Our target is Hfq, a bacterial RNA-binding protein, with this sequence: MQLNLQDAFLAALKKEGQVAVIYLAKGVQLKGSIRGFDNFTVFLEDAEGRLNMIYKHSITTVTPSRPMNPAFINEAFGAAPAVRPTAPAGRP

We start from this 89-residue minibinder: SRYERRFARIRDHLRRAVAFLVENDVEPSDFRMRDLDEEEGPLEVVLRGRASRADLARIAELFDAGAFTSLEEIRAAFAAIGVELEEVQ

Folding the sequences together gives this model.
């Protein structure tokens, strides 16, 4: 599969606006809303409005605060053929 | 050298952070950059204080122009707009 599953998941979390928990190395965790991301980083805003820029390679796990709807899972995996099989969408 | 790679890491982190703040018109009172890459060691940098988008855009232009050759210069540029740069580790 050529999908960037992490990015699809982050995009779904950002679109829903739901709160997520990002786990980093050494047991560090950050809770907040995904405000954006690029190929290398994730921007998370906590409840106090403080913004964290986190490098993706530092992330061990991203956990939604509520279960993901199966439709969003299908959107992350099954919608890729509808996107453009002939042109990359910025995915490595 | 290790110092040169660390400076480049911090410069890149700050350039990316400032670009995001300018693009999204965000003025946080505390902005933290976290990079726990074990190969280069943990790095955590904090920007404290508020600054206008115009001031941040000027900083972004300096990054784009390659104007900074040391952390002292970057720190001074942020200090001039009321933002404290702190290295946590």
């Amino acid at each position: 599969m050529q999908l960037n599953l992490q990015d699809a998941f982050l995009a779904a979390l950002k679109k829903e606006g739901q709160v997520a928990v990002i786990y980093l190395a050494k047991g560090v965790q950050l809770k907040g809303s995904i405000r954006g991301f690029d190929n290398f980083t994730v921007f998370l805003e906590d409840a106090e409005g403080r913004l964290n820029m986190i490098y993706k390679h530092s992330i061990t796990t991203v956990t939604p605060s509520r279960p993901m709807n199966p439709a969003f899972i299908n959107e992350a995996f099954g919608a890729a053929p509808a996107v453009r099989p002939t042109a990359p969408a910025g995915r490595p | 050298s290790r110092y040169e790679r660390r400076f480049a890491r911090i410069r890149d982190h700050l350039r990316r952070a400032v670009a995001f703040l300018v693009e999204n018109d965000v003025e946080p009172s505390d902005f933290r950059m976290r990079d726990l890459d074990e190969e280069e060691g943990p790095l955590e940098v904090v920007l404290r204080g508020r600054a206008s988008r115009a001031d941040l855009a000027r900083i972004a232009e300096l990054f784009d122009a390659g104007a900074f050759t040391s952390l002292e210069e970057i720190r001074a540029a942020f200090a001039a707009i009321g933002v404290e740069l702190e290295e946590v580790q």

The site centres on a target strand running through Leu51, Met53 and Tyr55, and the binder's first strand pairs with it through backbone hydrogen bonds. To one side, the binder's first helix covers the target's Phe43 and reaches Asp38. Toward the far end of the paired strands lie the target's Leu24, Leu30, His57 and Ser58.

Every structure and binding effect we discuss is a computational prediction, not a measurement. We compare each new design with the working design, the best one so far.

## Design 1: Position 20

Once we swap phenylalanine 20 to methionine in the binder's first helix, it becomes a weaker binder by prediction. The original ring rests against the target's Arg35, Gly36, Phe43 and Leu51. With methionine, we get no reliable pose. It is still hydrophobic, but a flexible chain probably covers this patch less well than a flat ring, so we keep Phe20.

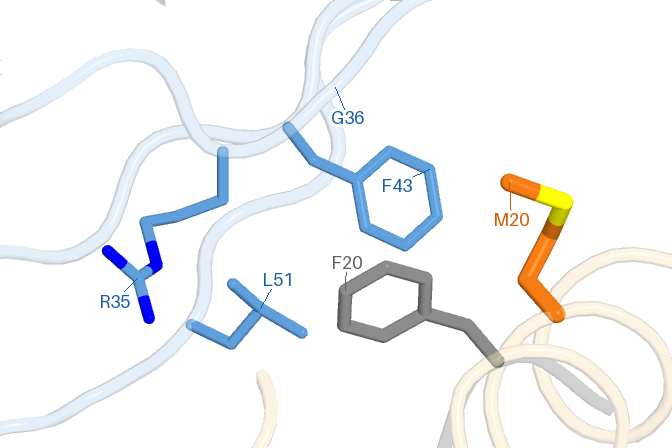
Phenylalanine 20 to methionine beside the target's Arg35, Gly36, Phe43 and Leu51, with the old side chain gray, the new one orange and target residues blue. In every panel, a dashed line is a polar contact in that particular model; the text counts only contacts that most of the models share.

## Design 2: A different ring

Changing phenylalanine 20 to histidine is predicted to hurt binding. Histidine offers a flat ring, yet the model cannot place this binder with confidence. That ring is smaller and more polar, which may suit the target's Phe43 and Leu51 poorly. Phe20 stays.

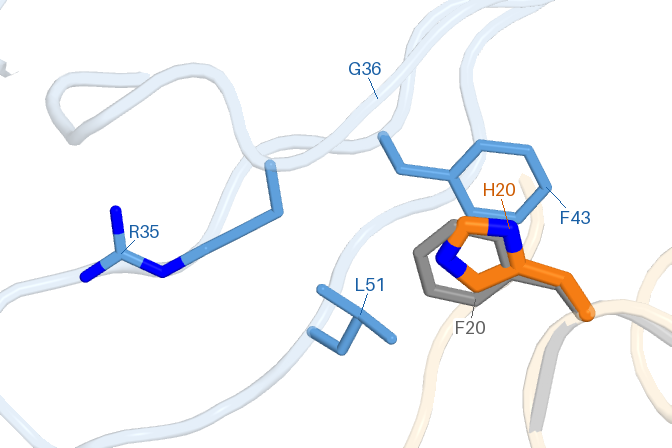
Phenylalanine 20 to histidine, laid onto the earlier design's pose, near the target's Arg35, Gly36, Phe43 and Leu51.

## Design 3: Position 21

Next on the helix is leucine 21 to tryptophan, which underperforms the working design in the calculation. Leu21 only grazes the target's Leu51, and the tryptophan version has no dependable pose. So slight a contact does not explain the loss, and we leave the swap behind.

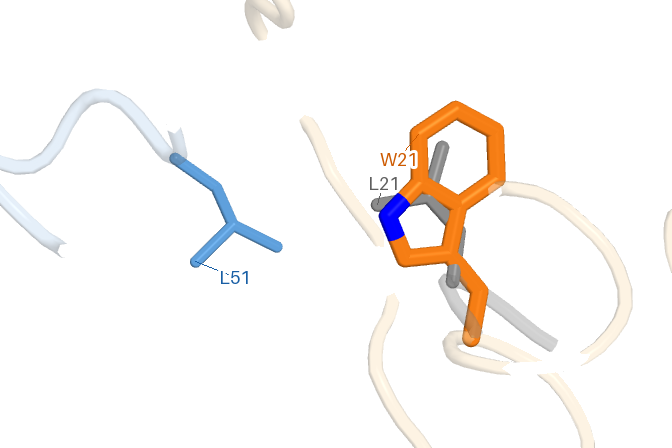
Leucine 21 to tryptophan near the target's Leu51.

## Design 4: Positions 16 and 21

Our model suggests that arginine 16 to serine, together with leucine 21 to glutamine, hinders recognition of the target. The binder's Arg16 forms a salt bridge with the target's Asp38 and lies against Phe40, Thr41 and Met53. Serine has neither the charge nor the reach for that job, and glutamine makes the light touch on Leu51 polar. The pose becomes uncertain, but we cannot assign blame, and we keep neither swap.

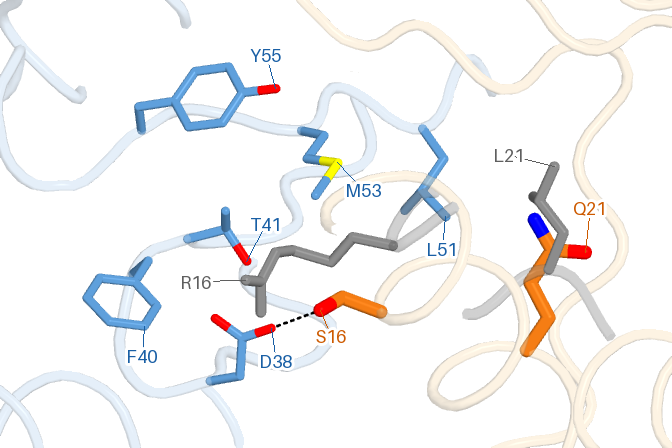
Arginine 16 to serine and leucine 21 to glutamine, with the target's Asp38, Phe40, Thr41, Leu51, Met53 and Tyr55.

## Design 5: Helix and strand

With phenylalanine 20 to glutamine and arginine 34 to lysine in place, the binder is expected to fall short of the working design. Glutamine puts a polar group where the helix meets the hydrophobic patch. On the binder's strand, Arg34 leans on the target's Leu30 and hydrogen-bonds to Asn52, and lysine keeps its charge but not its branched tip. No trustworthy pose emerges. Losing the ring might be enough, though this pair cannot tell us. We drop both.

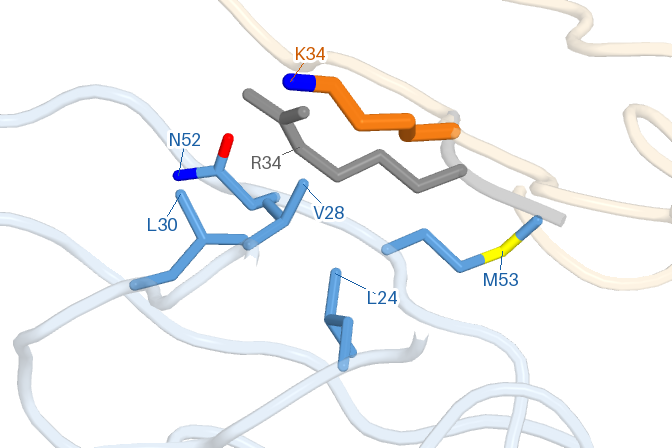
Arginine 34 to lysine among the target's Leu24, Val28, Leu30, Asn52 and Met53.

## Design 6: Position 38

If we swap glutamate 38 to lysine, predicted binding stays about the same. This binder residue sits in the loop after the strand and just brushes the target's Ala25, while lysine finds no lasting contact. Charge seems to matter little at this fringe position, and the working design is unchanged.

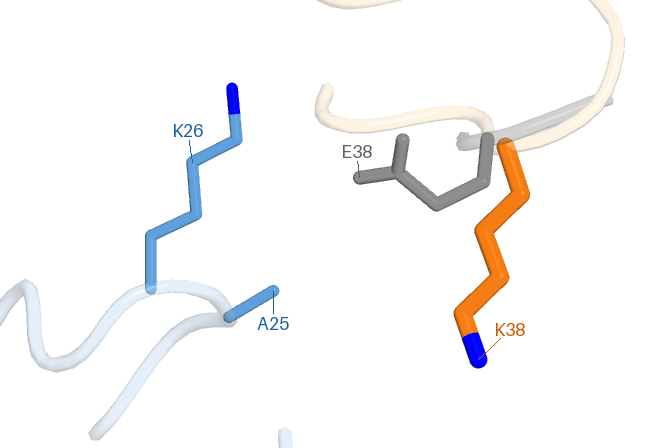
Glutamate 38 to lysine near the target's Ala25 and Lys26.

## Design 7: Two lysines

Once we introduce aspartate 12 to lysine and leucine 21 to lysine, the modelled binder becomes weaker. Both original helix residues are marginal, with Asp12 skimming the target's Tyr55 and Leu21 its Leu51. Even so, the new pose is unreliable. The added positive charge or the loss of leucine could be responsible, but the contacts do not settle it. Neither swap goes forward.

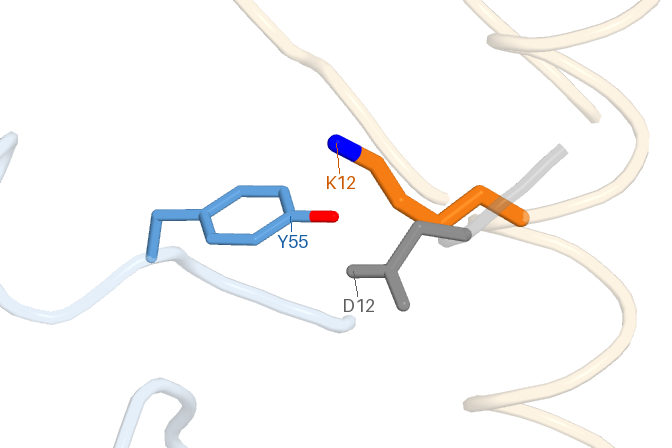
Aspartate 12 to lysine beside the target's Tyr55.

## Design 8: Position 30

Changing aspartate 30 to glutamate, early in the binder's strand, greatly helps predicted binding. Both residues lie against the target's Arg50 and make a backbone hydrogen bond with Leu51. Elsewhere, the binder's Leu36 loses touch with the target's Ala25.

These contacts do not account for so large a gain. Glutamate may bring its negative charge more comfortably toward Arg50, although no salt bridge appears, and it generally suits strands better than aspartate does. This becomes our working design.

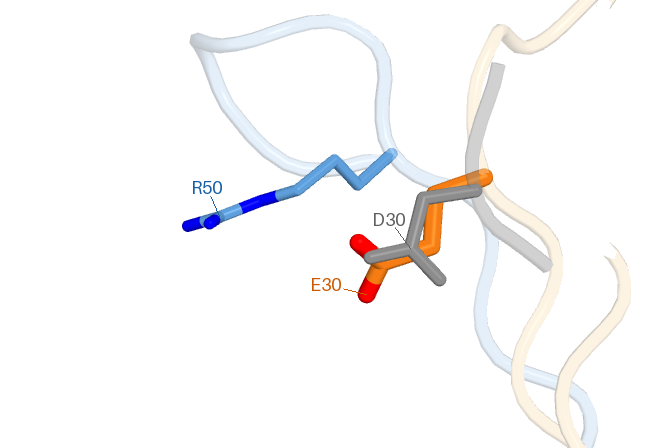
Aspartate 30 to glutamate beside the target's Arg50.

## Design 9: Back to the helix

Phenylalanine 20 to leucine leaves the binder far behind the new working design in predicted binding. The ring's packing around the target's Phe43 and Leu51 gives way to an uncertain pose. Taken with methionine and histidine, this suggests the patch needs a side chain that is both aromatic and nonpolar. We retain Phe20.

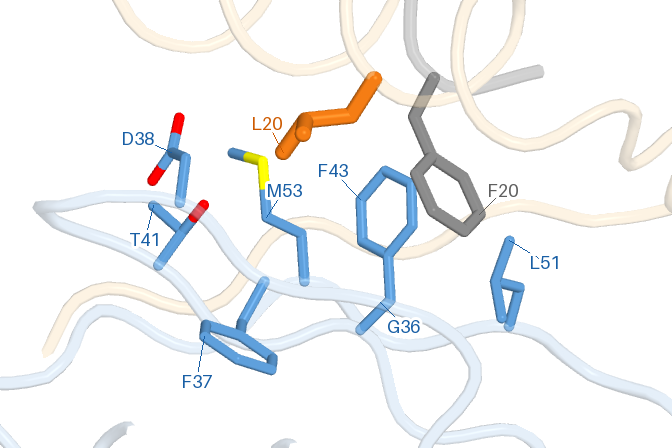
Phenylalanine 20 to leucine, with the target's Gly36, Phe37, Asp38, Thr41, Phe43, Leu51 and Met53.

## Design 10: Position 35

Our model suggests that aspartate 35 to leucine severely hinders recognition. Asp35, late in the binder's strand, sits against the target's Tyr55 and hydrogen-bonds to His57. Leucine cannot make that bond and holds no stable contact.

Its neighbours suffer too. The binder's Arg34 loses its backbone bond to Tyr55, and Leu36 loses both its bond to the target's Ser58 and its packing there. Aspartate apparently pins down this end of the strand, so it stays.

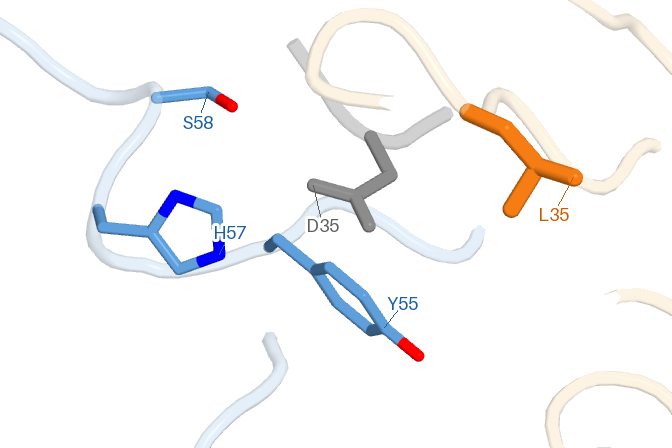
Aspartate 35 to leucine near the target's Tyr55, His57 and Ser58.

## Design 11: Positions 31 and 33

With phenylalanine 31 to aspartate and methionine 33 to tryptophan in place, the binder is predicted to do far worse than the working design. From the binder's strand, Phe31 contacts the target's Phe43, Leu51, Asn52 and Met53, and Met33 also meets Met53. The swapped binder has no convincing pose. Burying a charge here is probably costly, and tryptophan may crowd the space, but we cannot separate the two. We discard both.

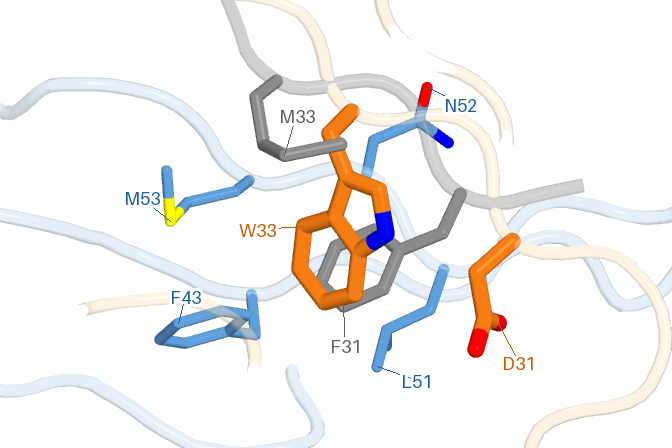
Phenylalanine 31 to aspartate and methionine 33 to tryptophan, with the target's Phe43, Leu51, Asn52 and Met53.

## Design 12: Position 36

If we swap leucine 36 to tyrosine, binding is expected to improve. At the end of the binder's strand, leucine touches the target's Leu24 and Ser58, and its backbone hydrogen-bonds to Ser58. Tyrosine preserves all that and also reaches Ala25 and Val28. The larger ring plausibly covers more of this nonpolar surface, and Tyr36 joins the working design.

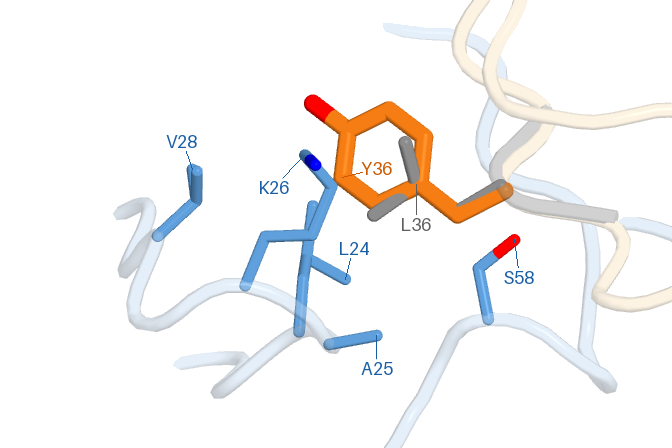
Leucine 36 to tyrosine among the target's Leu24, Ala25, Lys26, Val28 and Ser58.

## Design 13: Position 32

Once arginine 32 is swapped to methionine, the binder is computed to bind more weakly. Either residue, in the middle of the strand, makes backbone hydrogen bonds with the target's Leu51 and Met53. The contacts therefore leave the loss unexplained. Arginine may help through its charge or by supporting the binder's own fold, and we keep it.

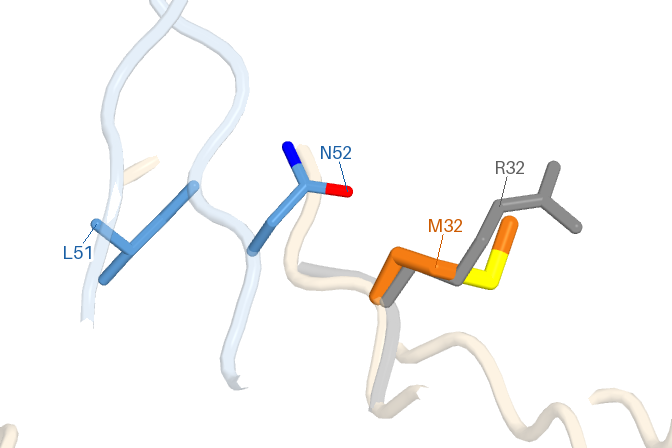
Arginine 32 to methionine near the target's Leu51 and Asn52.

## Design 14: Position 31

Changing phenylalanine 31 to methionine is about neutral for predicted binding. Methionine still meets the target's Phe43 and Leu51, though it gives up Asn52 and Met53. Unlike position 20, this one seems content with a flexible hydrophobic chain. With nothing gained, we stay with Phe31.

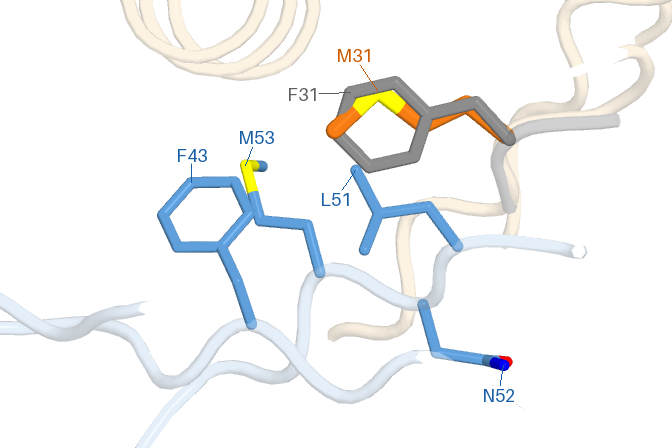
Phenylalanine 31 to methionine, with the target's Phe43, Leu51, Asn52 and Met53.

## Design 15: Positions 13 and 33

Histidine 13 to alanine, paired with methionine 33 to isoleucine, outperforms the working design in our prediction. On the helix, alanine still touches the target's Tyr55 but gives up histidine's hydrogen bond to it. On the strand, isoleucine takes over the contact with the target's Met53. Meanwhile, the binder's Asp37 gains contact with His57, and its Tyr36 slips off Val28.

Alanine favors helices and isoleucine favors strands, so the pair may steady the binder's shape. We cannot credit either alone, and both go forward.

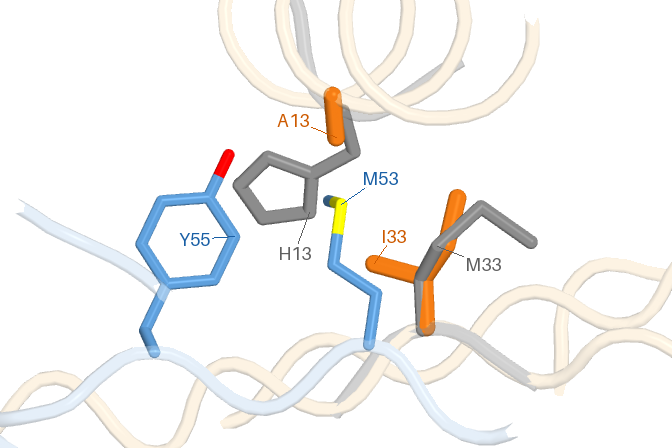
Histidine 13 to alanine and methionine 33 to isoleucine beside the target's Met53 and Tyr55.

## Design 16: Position 34

Our model suggests that arginine 34 to phenylalanine has little effect on recognition. The ring loses the hydrogen bond to the target's Asn52 but lies against Leu24, Leu30, Asn52 and Ile54, and the strand's backbone bonds to Met53 and Tyr55 survive. The binder's Tyr36 regains Val28, while its Asp37 leaves His57. Added packing may simply offset the lost bond, so Arg34 remains.

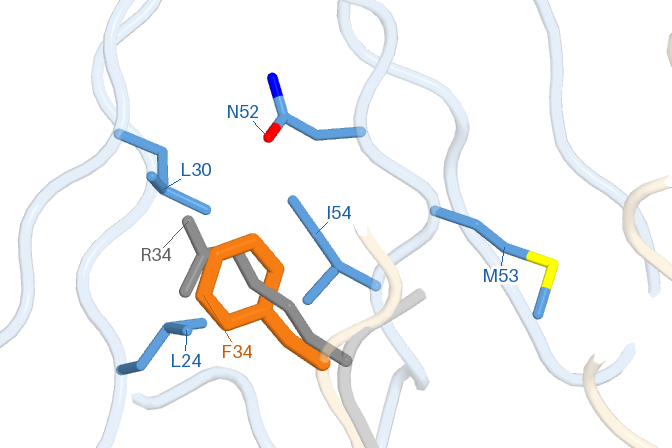
Arginine 34 to phenylalanine among the target's Leu24, Leu30, Asn52, Met53 and Ile54.

## Design 17: Position 28

With proline 28 to alanine in place, the modelled binder roughly matches the working design. Both residues touch the target's Leu51 from the loop before the binder's strand. Proline's rigidity seems unnecessary for that contact, but alanine offers no advantage, and we keep Pro28.

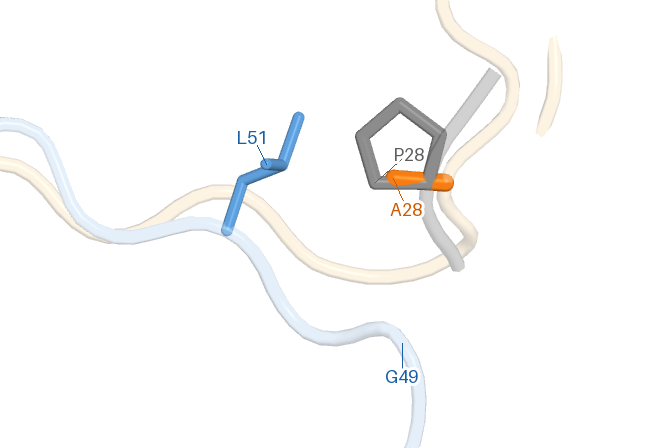
Proline 28 to alanine near the target's Gly49 and Leu51.

## What this target wants

The best overall is design 15, with this sequence: SRYERRFARIRDALRRAVAFLVENDVEPSEFRIRDYDEEEGPLEVVLRGRASRADLARIAELFDAGAFTSLEEIRAAFAAIGVELEEVQ

It carries four swaps: histidine 13 to alanine, aspartate 30 to glutamate, methionine 33 to isoleucine and leucine 36 to tyrosine. It is predicted to bind far better than the starting design, and its interface is modelled with confidence.

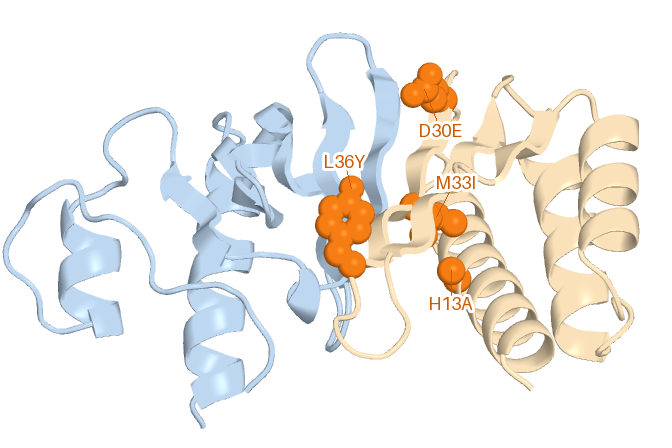
The whole final complex, with the target pale blue, the binder pale orange and the side chains that differ from the start as orange spheres.

The predictions favor a binder strand that pairs with the target's Leu51, Met53 and Tyr55 and is secured at both ends. At one end, they prefer Glu30 beside the target's Arg50. At the other, they favor Asp35 bonding to His57 and the ring of Tyr36 against Leu24 and Ser58. In between, position 31 takes phenylalanine or methionine, position 32 prefers arginine to methionine, and position 34 accepts arginine or phenylalanine.

On the binder's helix, they favor Phe20 over the target's Phe43 and Leu51, and Ala13 when paired with Ile33 on the strand. Arg16 is worth preserving for its salt bridge to the target's Asp38, though we never change it alone. The binder's loop positions 28 and 38 appear forgiving.

The predictions argue against a smaller, more polar or nonaromatic side chain at 20, a hydrophobic one in place of Asp35, and tryptophan at 21. More tentatively, because those swaps come in pairs, they discourage a polar residue at 21, and a charge at 31 alongside extra bulk at 33.